Designing a minibinder for a DUF3791 domain-containing protein

The target is a DUF3791 domain-containing protein from Bacillota.

Target sequence: MSEQEELTFMQTRLIRLASEEWHMPVERVVELFRKADVFDYIETGYGIFHCEGDEAVLEDIAEFLERKGISVNA

Starting binder sequence: NNEKLIKLFRNIVKLARKLLEEIKEKMKKKKGKDPEAAEEILALMEDFIEIEDFSMEVIKAIRKILGEDDEELEELIKEFKKIVEEFAKLTN

Folding the sequences together gives this model.
Amino acid sequence: MSEQEELTFMQTRLIRLASEEWHMPVERVVELFRKADVFDYIETGYGIFHCEGDEAVLEDIAEFLERKGISVNA
Amino acid sequence: NNEKLIKLFRNIVKLARKLLEEIKEKMKKKKGKDPEAAEEILALMEDFIEIEDFSMEVIKAIRKILGEDDEELEELIKEFKKIVEEFAKLTN
């Protein structure tokens, strides 16, 4: 798969994983990622994130959201 | 801004189409003559199933957020449904 294809799949997996970990409907996660610029954050950090496990990347995203004043941890 | 959601959906559809066409091509060339070829085809089919599984709820969410009036979105939905239907025919 190309880098763009891997990024696309990573973004898709992270939405599903976030829904499960944060106990949010997928619709809410998608809207949150859109409004808080999480898709851009993932794309910009892809060089590092694709070397990590998805769960570790999700923790990075939660910290990014926390810096924006959004808490997702239960 | 809706552009990021449309971009994600567009890229999902492109990935699914690419995998489906790769599966079709390998099936046409190999016809199961070689155990390694059959293994490659099965691996690609597993990749497709995984992408479809992860994508289905995300795509539904994008449609719900963006609404039915977006012309590009409706074309992407039609194409994704077509891709899934074509894949189902390969596996039956």
């Amino acid at each position: 798969m190309s880098e763009q294809e891997e990024l696309t799949f990573m973004q898709t997996r992270l939405i599903r994983l976030a829904s499960e970990e944060w106990h949010m409907p997928v619709e809410r996660v998608v809207e949150l990622f859109r409004k808080a610029d999480v898709f851009d954050y993932i794309e910009t950090g892809y060089g590092i994130f694709h070397c990590e496990g998805d769960e570790a990347v999700l923790e990075d995203i939660a910290e990014f959201l926390e810096r924006k004043g959004i808490s997702v941890n239960a | 801004n809706n552009e990021k959601l449309i971009k994600l959906f567009r890229n999902i559809v492109k990935l699914a189409r690419k995998l489906l066409e790769e599966i079709k091509e390998k099936m046409k060339k190999k016809k199961g003559k070689d155990p390694e070829a059959a293994e490659e085809i099965l691996a690609l089919m597993e990749d497709f199933i995984e992408i479809e599984d992860f994508s289905m709820e995300v795509i539904k969410a994008i449609r719900k957020i963006l609404g039915e009036d977006d012309e590009e979105l409706e074309e992407l939905i039609k194409e994704f449904k077509k891709i899934v239907e074509e894949f189902a025919k390969l596996t039956n």

Every structure and binding outcome here is a computed prediction, and none has been measured.

1. Q: Does K7→R weaken the interaction between the starting binder and the target? A: No, the predicted interaction is essentially unaffected. Binder K7, in helix 1, only grazes target E43, and arginine keeps the charge but finds no steady partner. The parent sequence, meaning the best design so far and the basis of each candidate, stays unchanged.

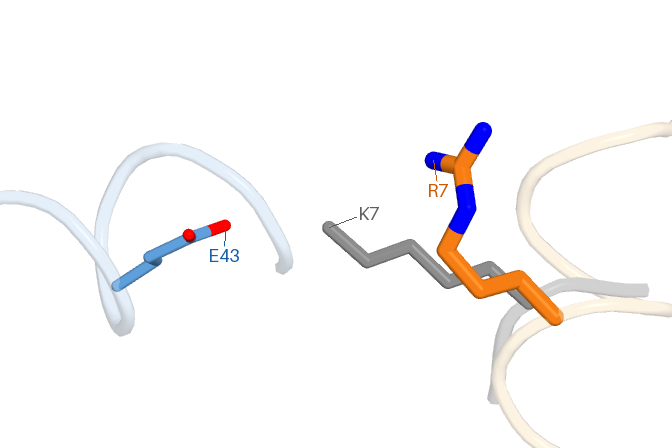
K7→R near target E43, with the old side chain in gray, the new one in orange and target residues in blue. Here and below, any dashes link polar atoms that lie close in one sampled model; the description keeps to bonds found in a majority of the models.

2. Q: Is the I51→F candidate predicted to strengthen or weaken binding? A: It is predicted to strengthen it. Binder I51, in helix 2, rests against target F9, while phenylalanine reaches both F9 and T12. Binder L15 also gains contact with target F9, and binder F54 with target T12. The broad ring probably fills out this nonpolar patch. I51→F joins the parent sequence.

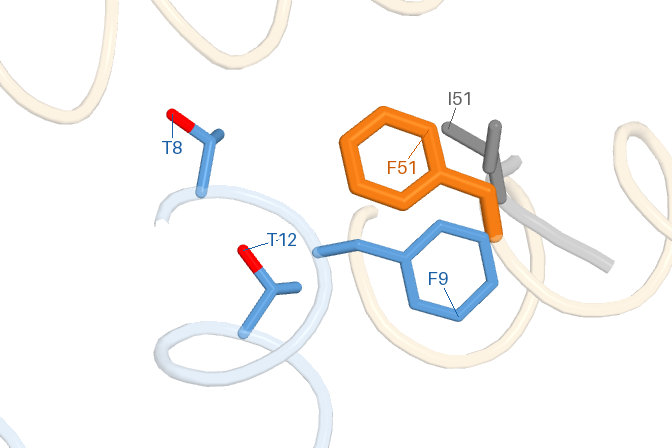
I51→F with target T8, F9 and T12.

3. Q: Does F54→Q leave the binder's affinity intact? A: Yes, predicted affinity is intact. Binder F54, in helix 2, lies against target F9, T12, R13 and R16. Glutamine touches only T12 and R13, and the backbone hydrogen bond between binder D53 and target R16 disappears. A new hydrogen bond from glutamine to target T12 may offset those losses. The parent sequence is kept.

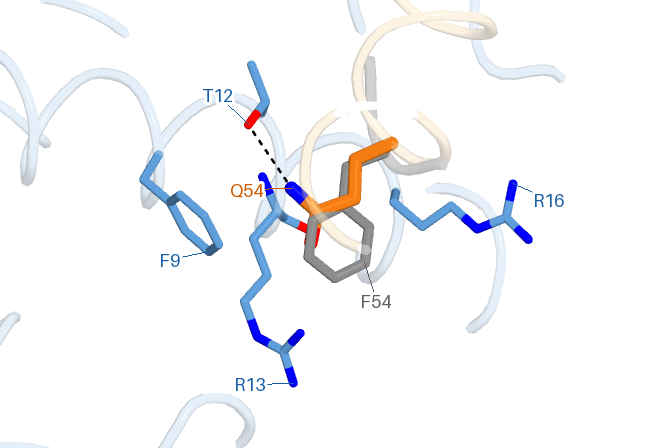
F54→Q with target F9, T12, R13 and R16.

4. Q: Does the F51→R candidate lose affinity for the target? A: Yes, predicted affinity falls sharply. Arginine still touches target F9 but gives up T12, and binder E50 and F54 both lose hold of F9. A flexible, charged side chain seems a poor substitute for a ring on this patch. F51 stays.

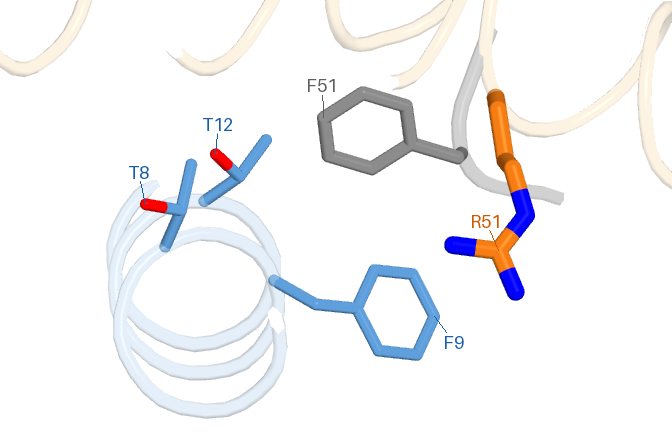
F51→R with target T8, F9 and T12.

5. Q: Does L15→W weaken the interaction? A: Yes, the modelled interaction is much weaker. Binder L15, in helix 1, touches target M1, E5, T8 and F9. Tryptophan picks up target Q4 and a hydrogen bond to T8 but leaves M1 and F9, while binder F51 loses target T12. The large ring probably cannot fit without disturbing its neighbours. The mutation is dropped.

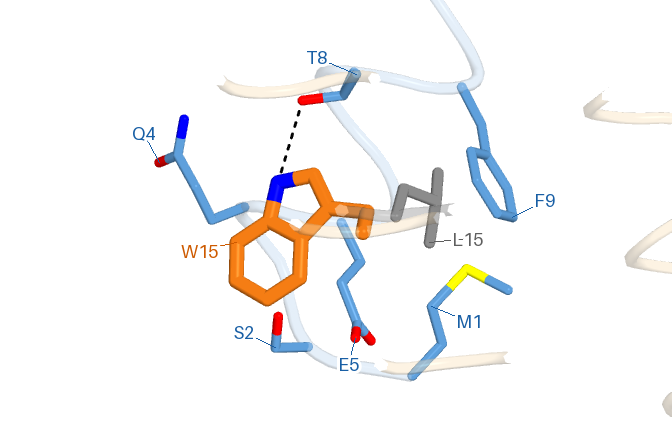
L15→W with target M1, Q4, E5, T8 and F9.

6. Q: Is S55→L predicted to strengthen or weaken binding? A: It is predicted to weaken it greatly. Binder S55, in helix 2, just brushes target T12, and leucine makes no steady target contact. Elsewhere, binder F54 gains target I15 and V26, while binder L5, L15 and E50 lose target V30, M1 and F9, respectively. The added bulk may disturb how the helices sit, though the contacts give no direct cause. S55 stays.

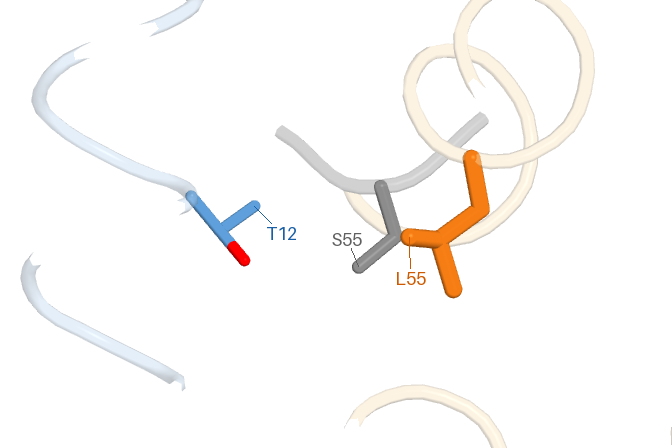
S55→L near target T12.

7. Q: Do F51→E, A61→S and I65→A together leave affinity intact? A: No, predicted affinity drops steeply, and the binder shifts on the target. Of these helix 2 residues, E51 trades target F9 and T12 for a salt bridge with R16. S61 loses target V26 and hydrogen-bonds to the backbone of E31. A65 touches target R34 instead of E27, V30 and E31. The polar gains apparently cannot replace the lost packing, but no single mutation can be blamed. None is kept.

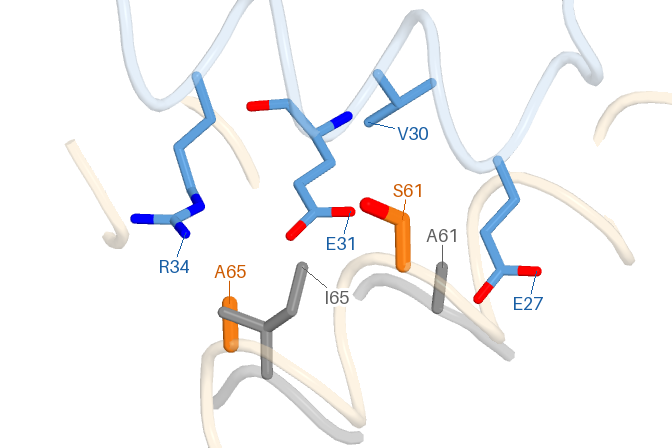
A61→S and I65→A with target E27, V30, E31 and R34, the old binder laid onto the new pose.

8. Q: Does the candidate carrying L8→I, L15→M and F54→Q lose affinity? A: Yes, the computed loss is large. In helix 1, I8 keeps leucine's contact with target F39, while M15 holds target M1 and F9 but lets go of E5 and T8. Binder Q54 again hydrogen-bonds to target T12. Since F54→Q alone was neutral, suspicion falls on the other mutations or on the combination. The parent sequence stands.

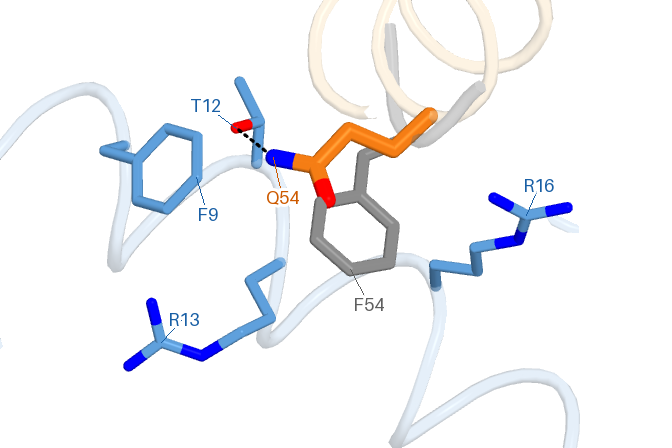
F54→Q with target F9, T12, R13 and R16.

9. Q: Do I12→T, L15→Q and E57→F weaken the interaction? A: Yes, the prediction is far worse, and the binder cannot be placed on the target with confidence. In the parent sequence, I12 in helix 1 skims target T8 and T12, L15 sits among target M1, E5, T8 and F9, and E57 in helix 2 meets target R16 and V26. Making helix 1 more polar may be costly, but there are no reliable new contacts to test that idea. All three mutations are discarded.

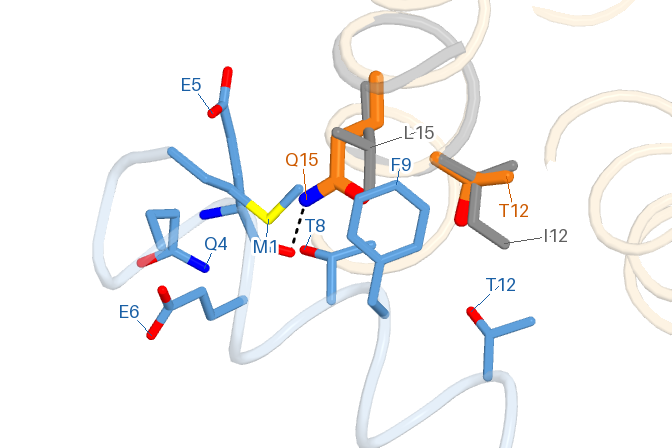
L15→Q and I12→T with target M1, E5, T8, F9 and T12.

10. Q: Is F54→N predicted to strengthen or weaken binding? A: It is predicted to strengthen it. Asparagine gives up target F9 and R13, keeps T12 and R16, and adds a hydrogen bond to R16. Binder I12 and V58 now meet target T12, and binder F51 reaches target T8. The short amide may let its neighbours settle closer while pairing with the arginine, a bond the longer glutamine did not form. F54→N joins the parent sequence.

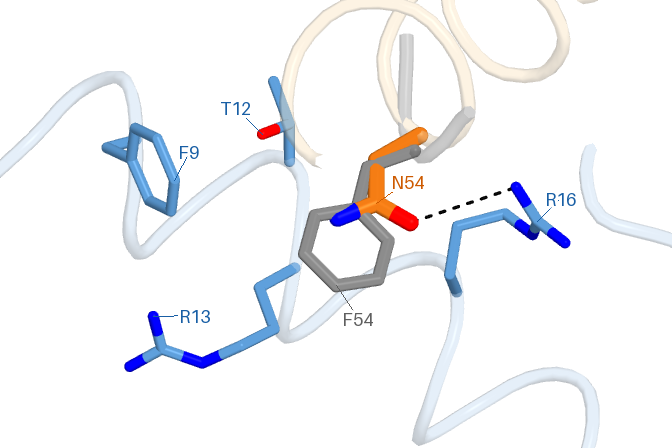
F54→N with target F9, T12, R13 and R16.

11. Q: Does E50→M leave affinity intact? A: Yes, expected affinity is about the same. Binder E50, in helix 2, leans on target F9, and methionine does likewise. This contact seems to need only a flexible stretch of side chain, charged or not. The parent sequence keeps E50.

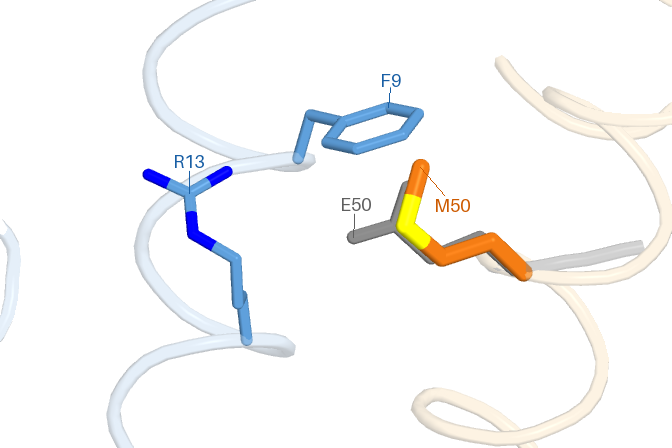
E50→M with target F9 and R13.

12. Q: Does the candidate with L15→A, F51→H and E57→A lose affinity? A: No, predicted affinity is preserved. Binder A15 loses target M1 but retains E5, T8 and F9. Binder H51 keeps only target F9, and binder A57 keeps target V26 but loses R16. Alanine is evidently long enough to reach the target from position 15, and histidine may partly stand in for phenylalanine, although opposing effects could be cancelling. The parent sequence is unchanged.

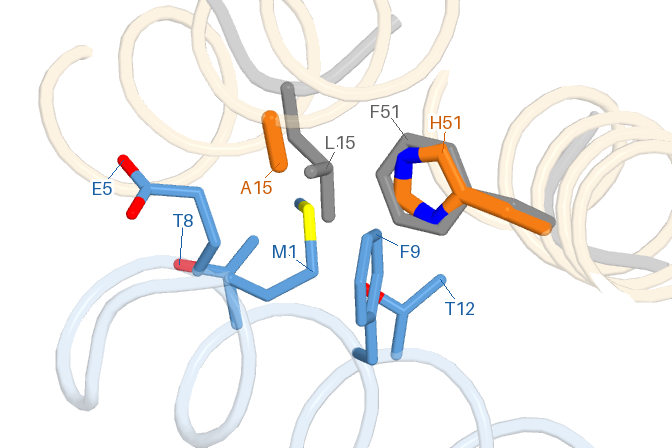
L15→A and F51→H with target M1, E5, T8, F9 and T12.

13. Q: Does N11→S weaken the interaction? A: No, the modelled interaction hardly changes. Binder N11, in helix 1, touches target T8, and serine preserves that contact. Either small polar residue appears adequate, so N11 stays.

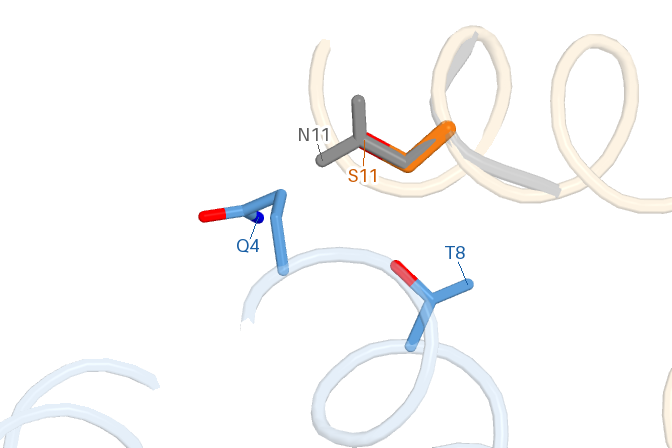
N11→S with target Q4 and T8.

14. Q: Is A61→D predicted to strengthen or weaken binding? A: It is predicted to weaken it severely. Binder A61 nestles against target V26, E27 and V30. Aspartate hydrogen-bonds to the backbone of E27, but loses V30 and brings its negative charge close to that glutamate. Binder K64 also stops packing against target E27. Repulsion and crowding probably outweigh the new bond. A61 is retained.

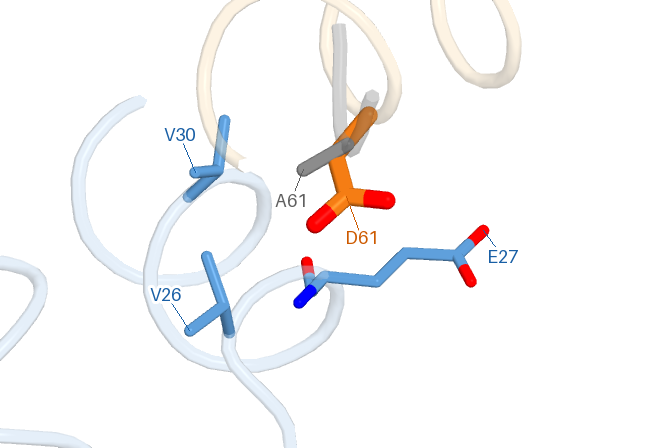
A61→D with target V26, E27 and V30.

15. Q: Does E50→W leave affinity intact? A: No, predicted affinity drops. Tryptophan keeps target F9 and adds R13, but binder N54 and V58 lose target T12, and binder D53 loses its backbone hydrogen bond with target R16. As methionine was tolerated, the likely problem is a rigid, bulky ring nudging helix 2 out of place. E50 stays.

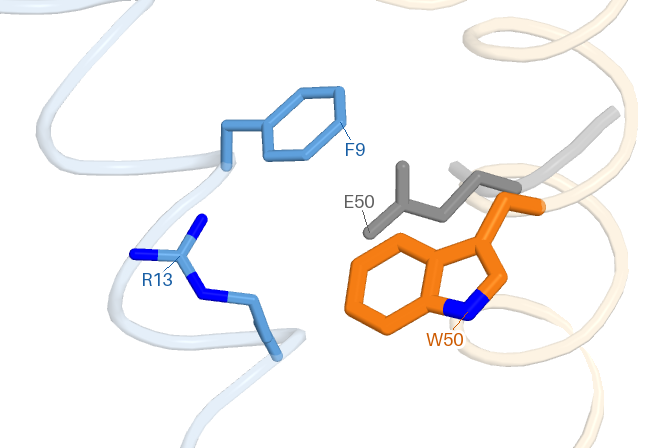
E50→W with target F9 and R13.

16. Q: Does the D47→V candidate lose affinity? A: No, computed affinity is preserved. Binder D47, in helix 2, is almost out of reach of target F9, whereas valine settles against it. The pairing suits a nonpolar side chain but seems too peripheral to matter. The mutation is not carried forward.

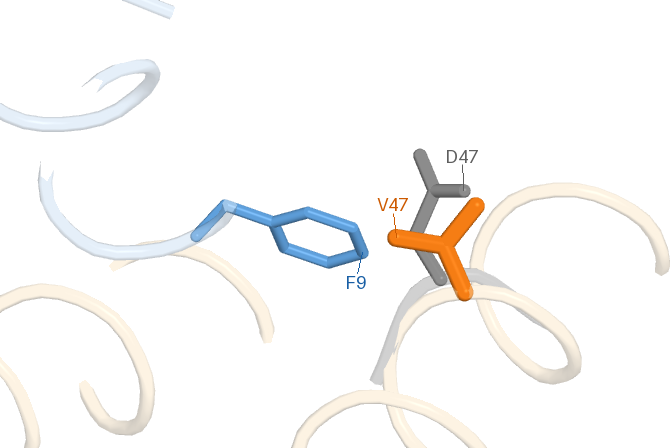
D47→V with target F9.

17. Q: Do L8→F, L15→A and K82→A weaken the interaction? A: No, the predicted interaction tightens. Where binder L8 touched only target F39, phenylalanine spans Q11, I15 and F39. Binder A15 keeps target E5, T8 and F9 while losing M1. Position 82, in helix 3, has no steady target contact before or after. Binder L19 gains target F9, and binder K4 forms a salt bridge with target D37. Wider packing by F8 is a plausible cause, but its share is not isolated. All three mutations join the parent sequence.

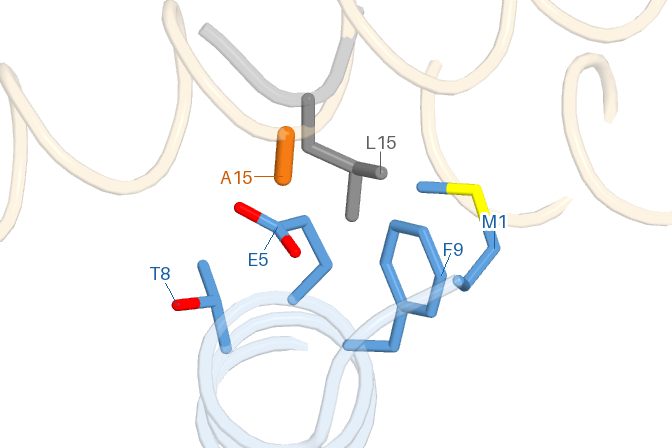
L15→A with target M1, E5, T8 and F9.

18. Q: Is V58→I predicted to strengthen or weaken binding? A: Neither; predicted binding stays about the same. Binder V58, in helix 2, contacts target I15, and isoleucine adds T12. Binder F8 and I12 also gain target T12, but binder K4 loses its salt bridge with target D37, and binder E57 loses target R16. The gains and losses may balance. V58 stays.

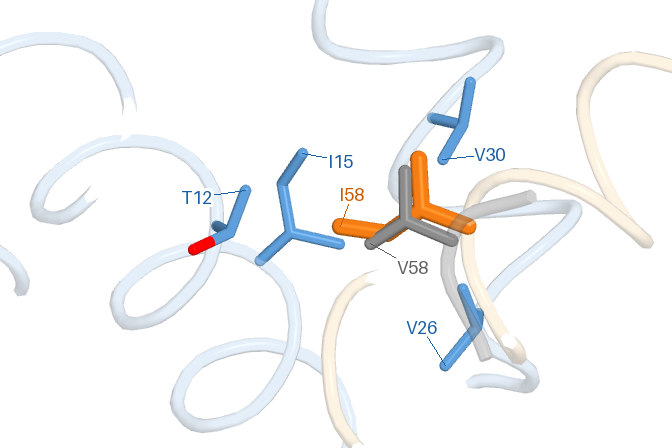
V58→I with target T12, I15, V26 and V30.

The best design overall is candidate 17, which carries L8→F, L15→A, I51→F, F54→N and K82→A. Its interface is modelled with confidence, and it is predicted to bind far better than the starting binder.

Final binder sequence: NNEKLIKFFRNIVKAARKLLEEIKEKMKKKKGKDPEAAEEILALMEDFIEFEDNSMEVIKAIRKILGEDDEELEELIKEFKAIVEEFAKLTN

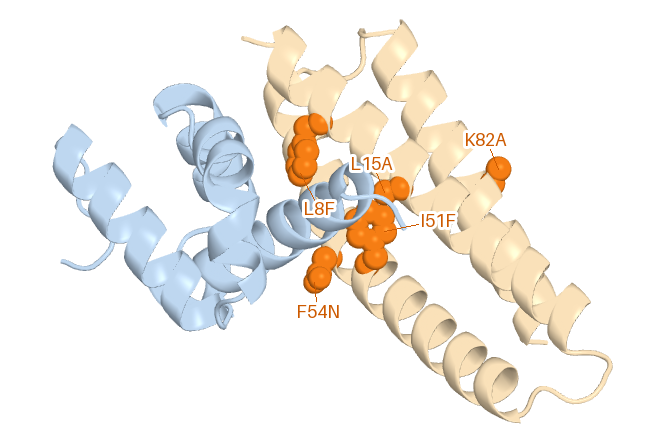
The final complex, with the target in pale blue, the binder in pale orange and the side chains that differ from the start as orange spheres.

For this target, the predictions favor close nonpolar packing from binder helices 1 and 2. Phenylalanine suits binder position 51, over target T8, F9 and T12. Phenylalanine at 8, against target Q11, I15 and F39, and alanine at 15 are favored as part of a combination. Valine or isoleucine at 58 covers target I15, while binder L5, A61 and I65 gather around target V30, with the small alanine suiting the spot beside target E27.

The favored polar residue at binder position 54 is asparagine, which hydrogen-bonds to target R16. The final model also has salt bridges from binder K4 to target D37 and D40, K18 to E5, and K64 to E27, though these lysines were never varied. Binder positions 7, 11 and 47 tolerate the changes tried without benefit.

The predictions argue against tryptophan at binder positions 15 or 50, leucine at 55, arginine at 51 and aspartate at 61. They also caution against adding a hydrogen bond or salt bridge at the cost of the packing around target F9, T12 and V30.